# Mutating a nanobody against a ThiS family protein

Target, a ThiS family protein from Planctomycetaceae: MKIKVEYTAQVKKAAGTGAEEYDVSPGSTLQDLVKQVAESHSTALKPLLFPDSEALHPSILLFVSNEQVLWEEPLTLEPHQVVTILSPISGG

Starting nanobody: QVQLVESGGGLVQAGGSLRLSCAASGRTSSIVGMAWFRQAPGKEREFVAAVNIFGETYYADSVKGRFTISRDNAKNTVFLQMNSLKPEDTAVYYCAAAGPPNYEPFGDNYDYWGQGTQVTVSS

Backbone model:
Amino acid sequence: MKIKVEYTAQVKKAAGTGAEEYDVSPGSTLQDLVKQVAESHSTALKPLLFPDSEALHPSILLFVSNEQVLWEEPLTLEPHQVVTILSPISGG
Amino acid sequence: QVQLVESGGGLVQAGGSLRLSCAASGRTSSIVGMAWFRQAPGKEREFVAAVNIFGETYYADSVKGRFTISRDNAKNTVFLQMNSLKPEDTAVYYCAAAGPPNYEPFGDNYDYWGQGTQVTVSS
């Protein structure tokens, strides 16, 4: 299934684009997708999202179809959802 | 599905102060940024101030040092404290709000708009 990922501010700069699509297997979670995003951009974006390798940086907020979701709560993705990764504009 | 209601406008003498409020209702959990704009007669609507979900604030150069934007996230309310008011601050002031990804300041790409509140500054 295809999931659109949108990037803002520092995340957008690190990704090199404002949005891209990811192909994920049915049953994939938001957490699986964010890890896949980090690996696809391992030079600039991965250190911003996962500075300590295990936990999402607490300054990063996640939205699925315009509703905020918590990194710690597993969420199974559904077709046509839009995932938005927000960071502070000024950088942290 | 977000409604914005402004209040606090009125008539004030130059040098005075006013505090505008904007209360958001509806699907407010989708709001990532809120802003104030203003429109004077015969002029285009212009950006005044914004605050985002991270608490970062932005101001037009014409209001820096005189106006302060703040947000009460518990009540989904944004405020504009306007000090040292001048006749050129006379305008209709509009509250605006954005959902993701549109939380960057400056511009008219906010998703939701209030009806406006009149501010009149007399000399």
């Amino acid at each position: 299934m295809k999931i659109k990922v949108e990037y803002t501010a520092q995340v957008k700069k690190a990704a090199g684009t404002g949005a891209e699509e990811y192909d994920v297997s049915p049953g994939s979670t938001l957490q699986d997708l964010v890890k896949q995003v980090a690996e696809s951009h391992s030079t600039a974006l991965k250190p911003l999202l996962f500075p300590d390798s295990e936990a999402l940086h607490p300054s990063i907020l996640l939205f699925v179809s315009n509703e905020q979701v918590l990194w710690e709560e597993p969420l199974t993705l559904e077709p046509h959802q839009v995932v938005t990764i927000l960071s502070p504009i000024s950088g942290g | 599905q977000v409604q914005l209601v402004e209040s606090g406008g009125g008539l004030v003498q130059a040098g005075g102060s006013l505090r505008l409020s904007c209360a958001a209702s509806g699907r407010t959990s989708s709001i990532v940024g809120m802003a104030w704009f203003r429109q004077a007669p015969g002029k285009e609507r212009e950006f005044v101030a914004a605050v985002n979900i991270f608490g970062e604030t932005y101001y037009a150069d014409s209001v820096k040092g005189r106006f302060t934007i703040s947000r009460d996230n518990a009540k989904n309310t944004v405020f504009l404290q306007m000090n040292s008011l001048k006749p050129e601050d006379t305008a209709v002031y509009y509250c605006a709000a954005a959902g993701p990804p549109n939380y960057e300041p400056f511009g008219d790409n906010y998703d939701y708009w209030g009806q406006g509140t009149q501010v009149t500054v007399s000399s």

Residues are numbered sequentially along each chain, not by an antibody scheme. Nothing here is measured: all structures and effects on binding come from a model.

The site centres on the target's hydrophobic strand residues L61, F63 and L86, bordered by E6, T8 and T84. The binder's CDR1 reaches the polar target loop carrying N66 and E67, CDR2 meets the loop from S87 to S90, and CDR3 lies over the strands.

## Step 1: S30Q/P100T

Predicted affinity for S30Q/P100T is far lower than for the starting design. Binder S30 originally rests on target N66, and P100 on F63, N66 and T84. The variant cannot be placed reliably. Losing proline's rigid ring may be responsible, but so may the longer glutamine.

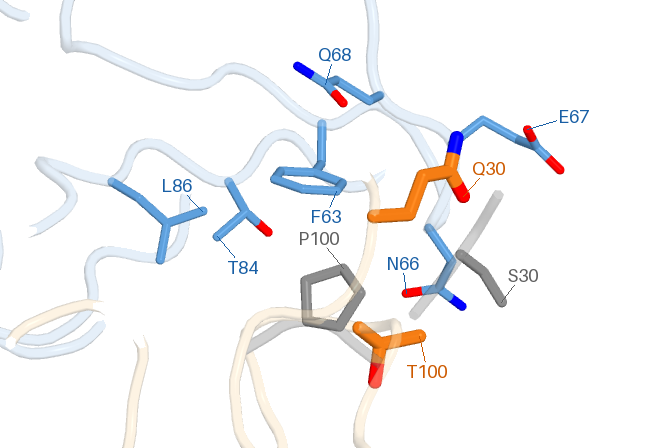
S30Q/P100T near target F63, N66 and T84, with old side chains in gray, new ones in orange and target residues in blue. In every panel, a dashed line is a polar contact in that particular model; a bond that most other predictions lack is treated as absent in the text.

## Step 2: E104R

Modelled binding with E104R worsens sharply. Binder E104 lies against target I89, and with arginine no dependable complex forms. The glutamate has no salt bridge to the target, so its contacts do not explain the cost of reversing the charge.

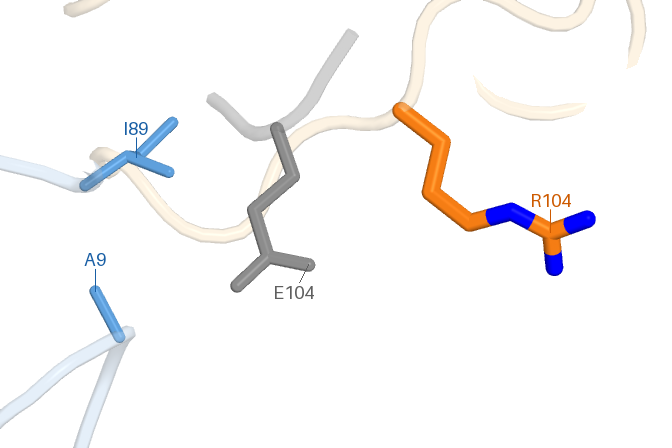
E104R overlaid on the earlier pose, near target A9 and I89.

## Step 3: Y58R

The Y58R variant is predicted to be a weaker binder than the starting design. Tyrosine covers target I89, whereas arginine finds no lasting partner. Binder F106 picks up I89, but contacts with target N66 and E6 and a hydrogen bond to T8 disappear. An aromatic ring probably suits this hydrophobic spot better than a flexible charged chain.

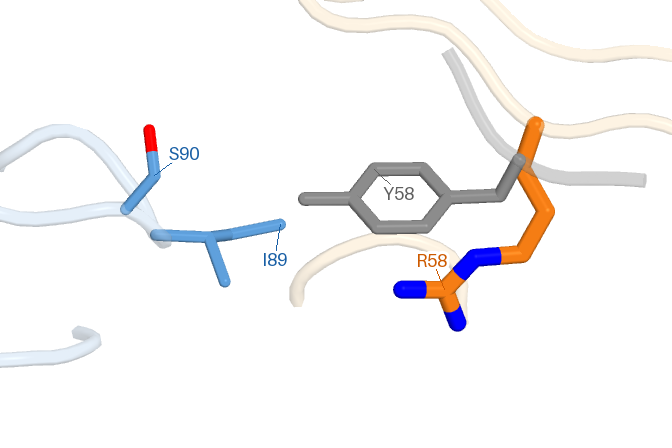
Y58R beside target I89 and S90.

## Step 4: E56W/Y103N

The computed outcome for E56W/Y103N is a large loss. Binder E56 hydrogen-bonds to target S90 and the backbone of I89 and S90. Binder Y103 spans target T8, L86 and I89 and bonds to T8 and the S87 backbone. The variant's placement is uncertain. Tryptophan cannot accept hydrogen bonds as glutamate does, though either mutation could be at fault.

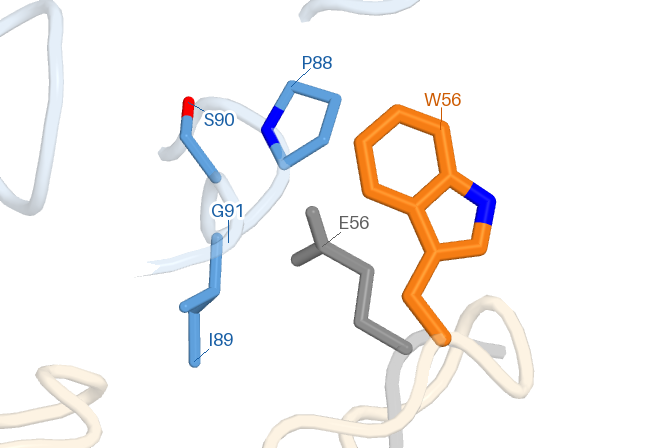
E56W beside target P88, I89 and S90.

## Step 5: T57I/Y58F

With T57I/Y58F, binding is expected to improve, and this becomes the best design so far. Binder position 57 makes no steady contact before or after, while F58 keeps the packing against target I89. The tyrosine hydroxyl thus seems dispensable, but the unchanged contacts do not reveal which mutation helps.

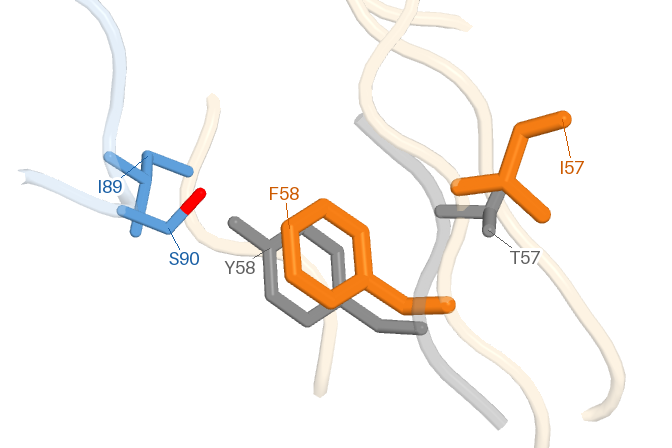
T57I/Y58F with target I89 and S90.

## Step 6: P100H

The predicted effect of P100H is strongly unfavorable. Proline fits against target F63, N66 and T84, and histidine leaves the binder without a convincing position. This single mutation suggests that the spot needs a compact ring, the backbone restraint that proline gives CDR3, or both.

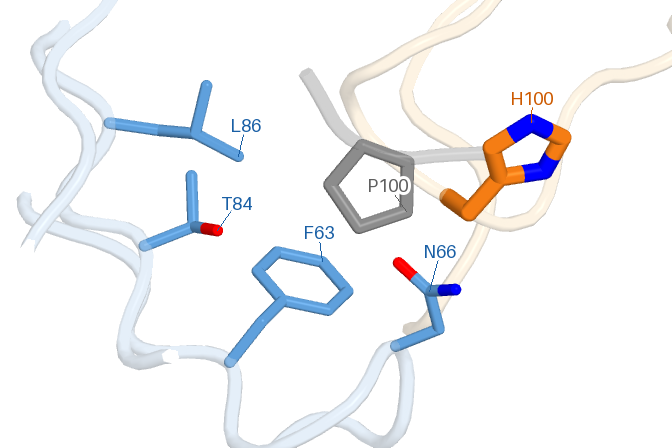
P100H facing target F63, N66 and T84.

## Step 7: F54L/Y103G

F54L/Y103G has far lower computed affinity than the best design so far. Binder F54 covers target L61, L86, S87 and P88, and Y103 also reaches L86. With both rings gone, no reliable binding mode emerges. Lost hydrophobic coverage is a plausible cause, and glycine may also loosen CDR3.

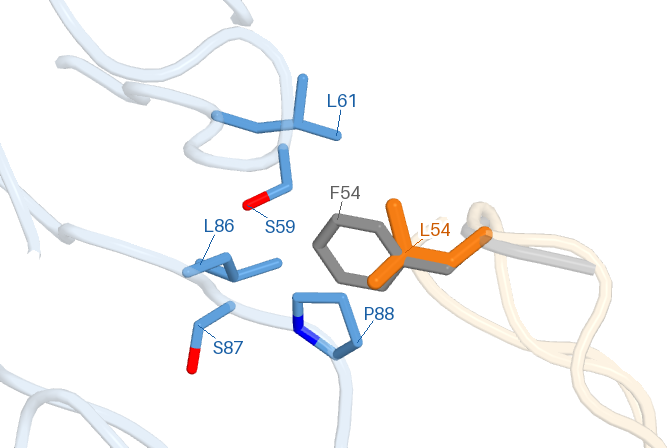
F54L overlaid on the earlier pose, near target L61, L86 and P88.

## Step 8: G99L/Y103V

Predicted binding with G99L/Y103V improves, and both mutations carry forward. Binder L99 grazes target N66, where glycine has no steady contact. V103 keeps the packing on target T8 and L86 but gives up I89 and tyrosine's hydrogen bonds, so those bonds appear unnecessary. Binder S30 also gains a hydrogen bond to the N66 backbone. Neither mutation can be credited alone.

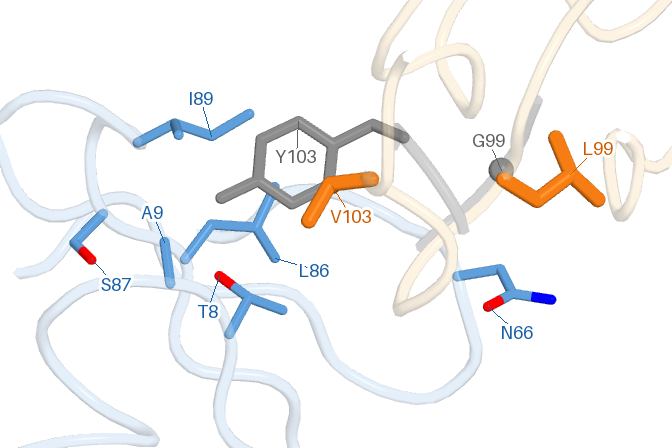
G99L/Y103V with target T8, N66, L86 and I89.

## Step 9: N109D

In the model, the N109D variant binds about as well as the best design so far, and it is not kept. Neither side chain holds a contact with the target, which probably explains why the added charge matters little.

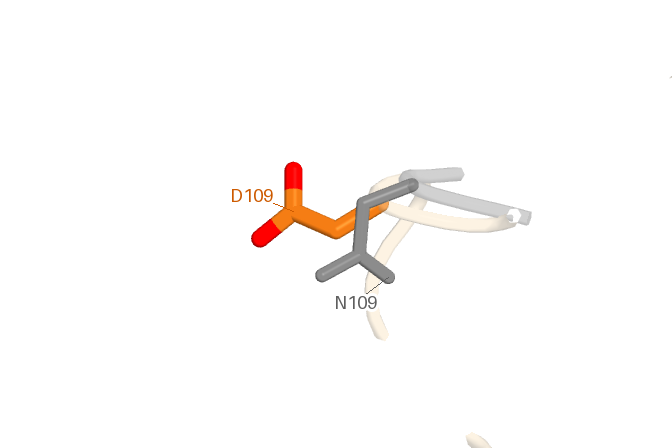
N109D, with no target residue close enough to draw.

## Step 10: V32Y/P105M

For V32Y/P105M, the predicted result is a heavy loss. Binder V32 sits on target F63 and L86, and P105 by now touches I89. The variant yields no trustworthy complex. Tyrosine may be too large for the middle of the interface, or methionine may alter the shape of CDR3.

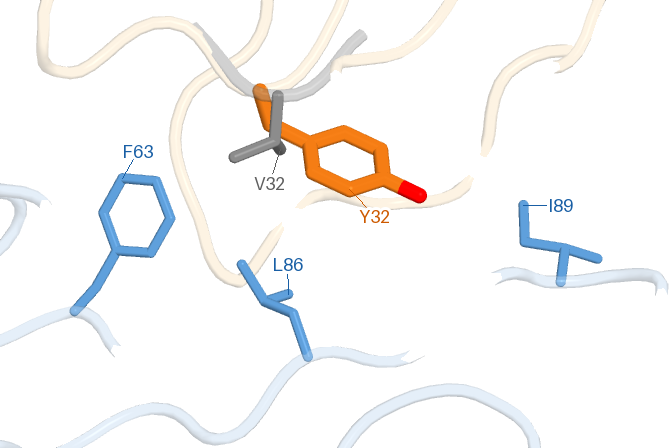
V32Y against target F63, L86 and I89.

## Step 11: F54M/V103F

F54M/V103F is expected to compromise binding severely. It replaces the flat ring over target L61 and P88 with a flexible chain and enlarges the residue on T8 and L86. No clear docking results. Since binder position 103 has already accommodated tyrosine, F54M is the likelier cause, though it is not tested alone.

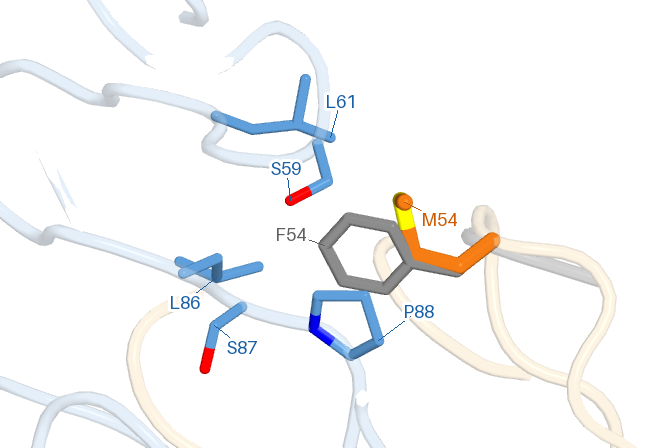
F54M overlaid on the earlier pose, near target L61, L86 and P88.

## Step 12: N52H

The computed effect of N52H is very unfavorable. Binder N52 only brushes target I89, while histidine packs against it. Binder F54 gains target S59 and V103 gains I89, but E56 loses a hydrogen bond to S90. The bulkier residue may shift CDR2, although these contacts hardly explain so large a drop.

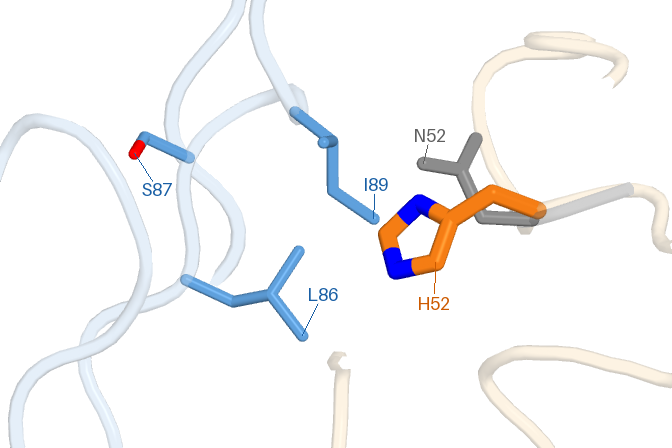
N52H beside target L86, S87 and I89.

## Step 13: F54W/P100L

Modelled affinity for F54W/P100L falls far below that of the best design so far. Binder F54 lies on the target's L61 and L86 patch, and P100 on F63 and T84. The variant has no well-defined placement. Both replacements are hydrophobic but larger, suggesting that shape matters at one or both positions.

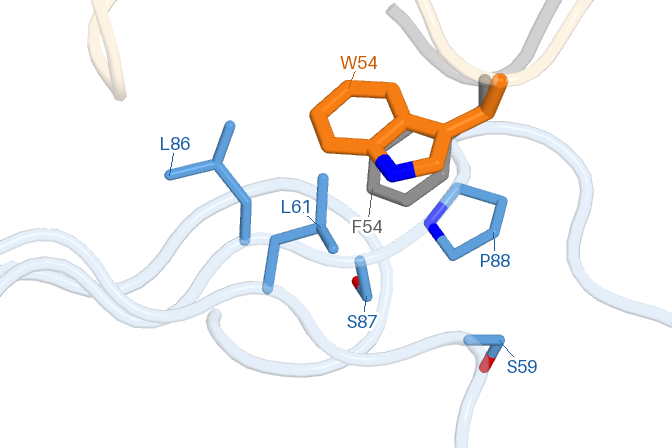
F54W overlaid on the earlier pose, near target L61, L86 and P88.

## Step 14: P101K

Binding with P101K improves in the prediction, and the mutation is kept. Lysine retains proline's packing against target E6 and adds a salt bridge to it, which apparently outweighs the like charge of nearby target K4. Elsewhere, binder R27 gains packing on target E67, and S30 loses its bond to the N66 backbone.

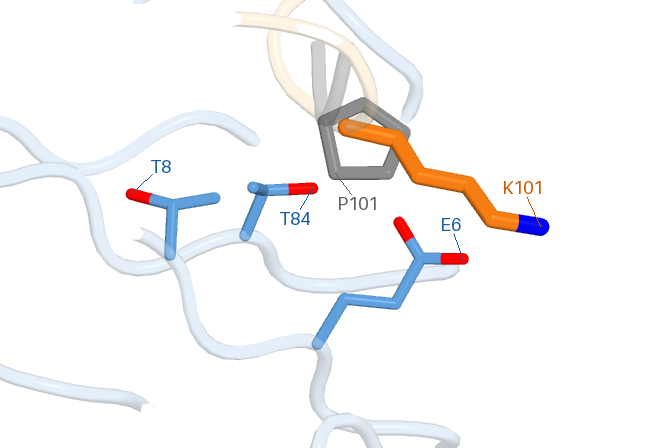
P101K near target E6, T8 and T84.

## Step 15: S29L/P100I

The S29L/P100I variant is predicted to be a much weaker binder than the best design so far. Leucine lacks the hydroxyl with which serine can bond to target E67, and isoleucine replaces the proline on F63, N66 and T84. The model finds no secure arrangement. This fits the other losses at position 100, although S29L may contribute.

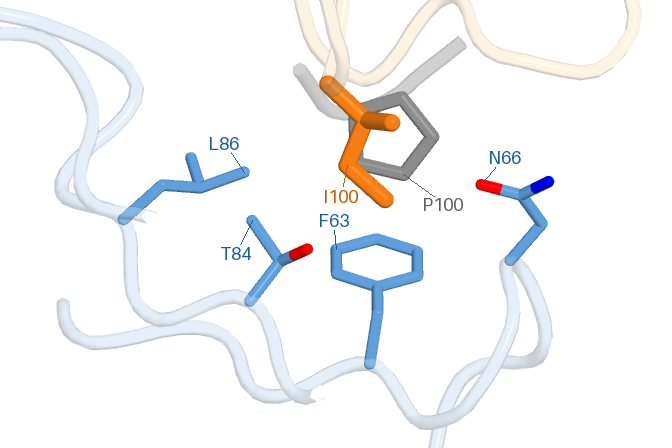
P100I facing target F63, N66 and T84.

## Step 16: R27Y/K101N

Against the best design so far, R27Y/K101N is a computed loss. Binder Y27 touches and hydrogen-bonds to target E67 but lacks arginine's salt bridge and its bond to the S65 backbone. N101 merely skims target E6, N66 and T84, and binder S29 loses its bond to E67. Neutral residues seem poor substitutes for one or both charge pairs.

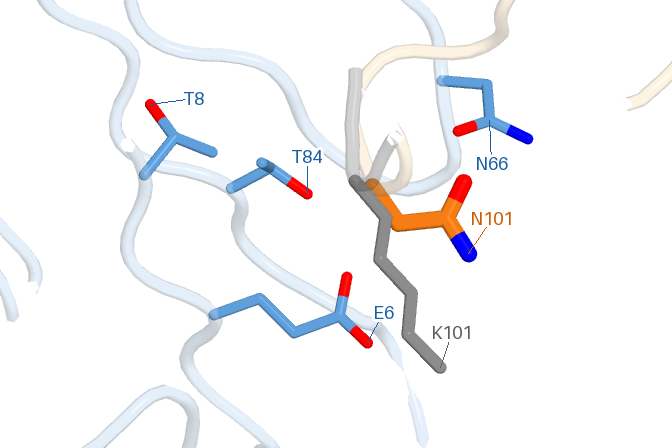
K101N near target E6, N66 and T84.

## Step 17: F54H/L99I

With F54H/L99I, binding is expected to be badly impaired. Binder F54 covers the patch around target L61 and L86, and L99 now leans on N66. The variant cannot be positioned with confidence. A smaller, polar histidine probably suits the target's leucines poorly, but isoleucine's branching close to the backbone could also disturb CDR3.

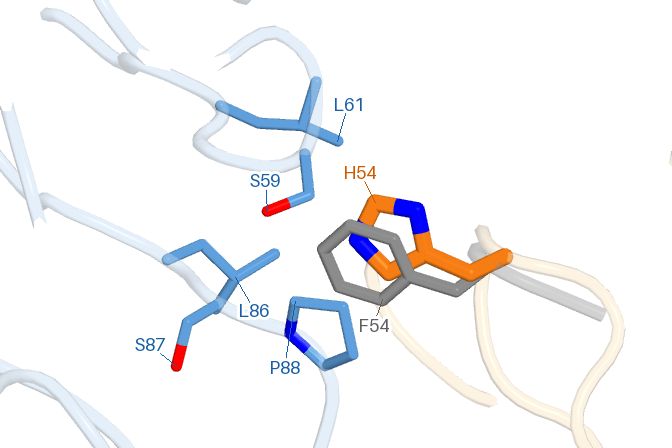
F54H overlaid on the earlier pose, near target L61, L86 and P88.

## The final design: T57I/Y58F/G99L/P101K/Y103V

The best design overall comes from step 14: QVQLVESGGGLVQAGGSLRLSCAASGRTSSIVGMAWFRQAPGKEREFVAAVNIFGEIFYADSVKGRFTISRDNAKNTVFLQMNSLKPEDTAVYYCAAALPKNVEPFGDNYDYWGQGTQVTVSS

It combines steps 5, 8 and 14 and is predicted to bind far better than the starting nanobody. Confidence in its modelled interface is moderate.

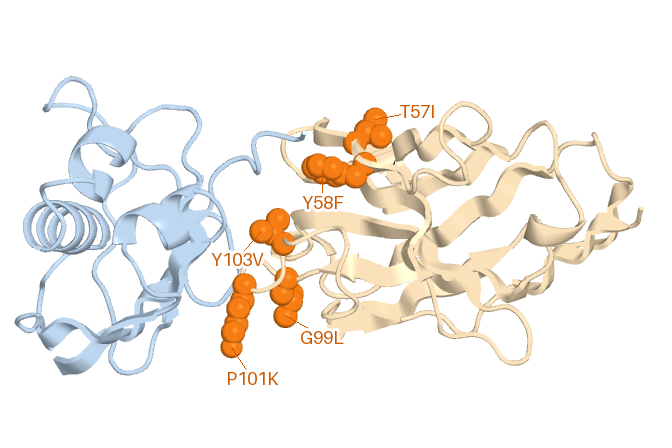
The final complex, with the target in pale blue, the binder in pale orange and the mutated side chains as orange spheres.

## What this target wants

The predictions favor closely fitted nonpolar side chains over the target's strands: binder V32 and P100 on F63, I53 and F54 on L61, and V32 and F54 on L86. Every variant replacing F54 or P100 fares far worse, although only P100 is mutated alone. At binder position 103, valine against target T8 is sufficient when paired with L99.

Around the rim, they favor positive charges facing the target's glutamates, with binder K101 at E6 and R27 at E67, supported by a hydrogen bond from S29. The evidence is cleanest for K101. At the target's I89 and S90 loop, the preferred design has an aromatic ring at 58, proline at 105, and E56 bonding to the backbone.

The modelled losses argue against arginine at 58 or 104, histidine at 52 and, less certainly, a bulky residue at 32. Extra contacts alone do not ensure better predicted binding. The favored approach is to preserve the hydrophobic centre and match charges at its edge.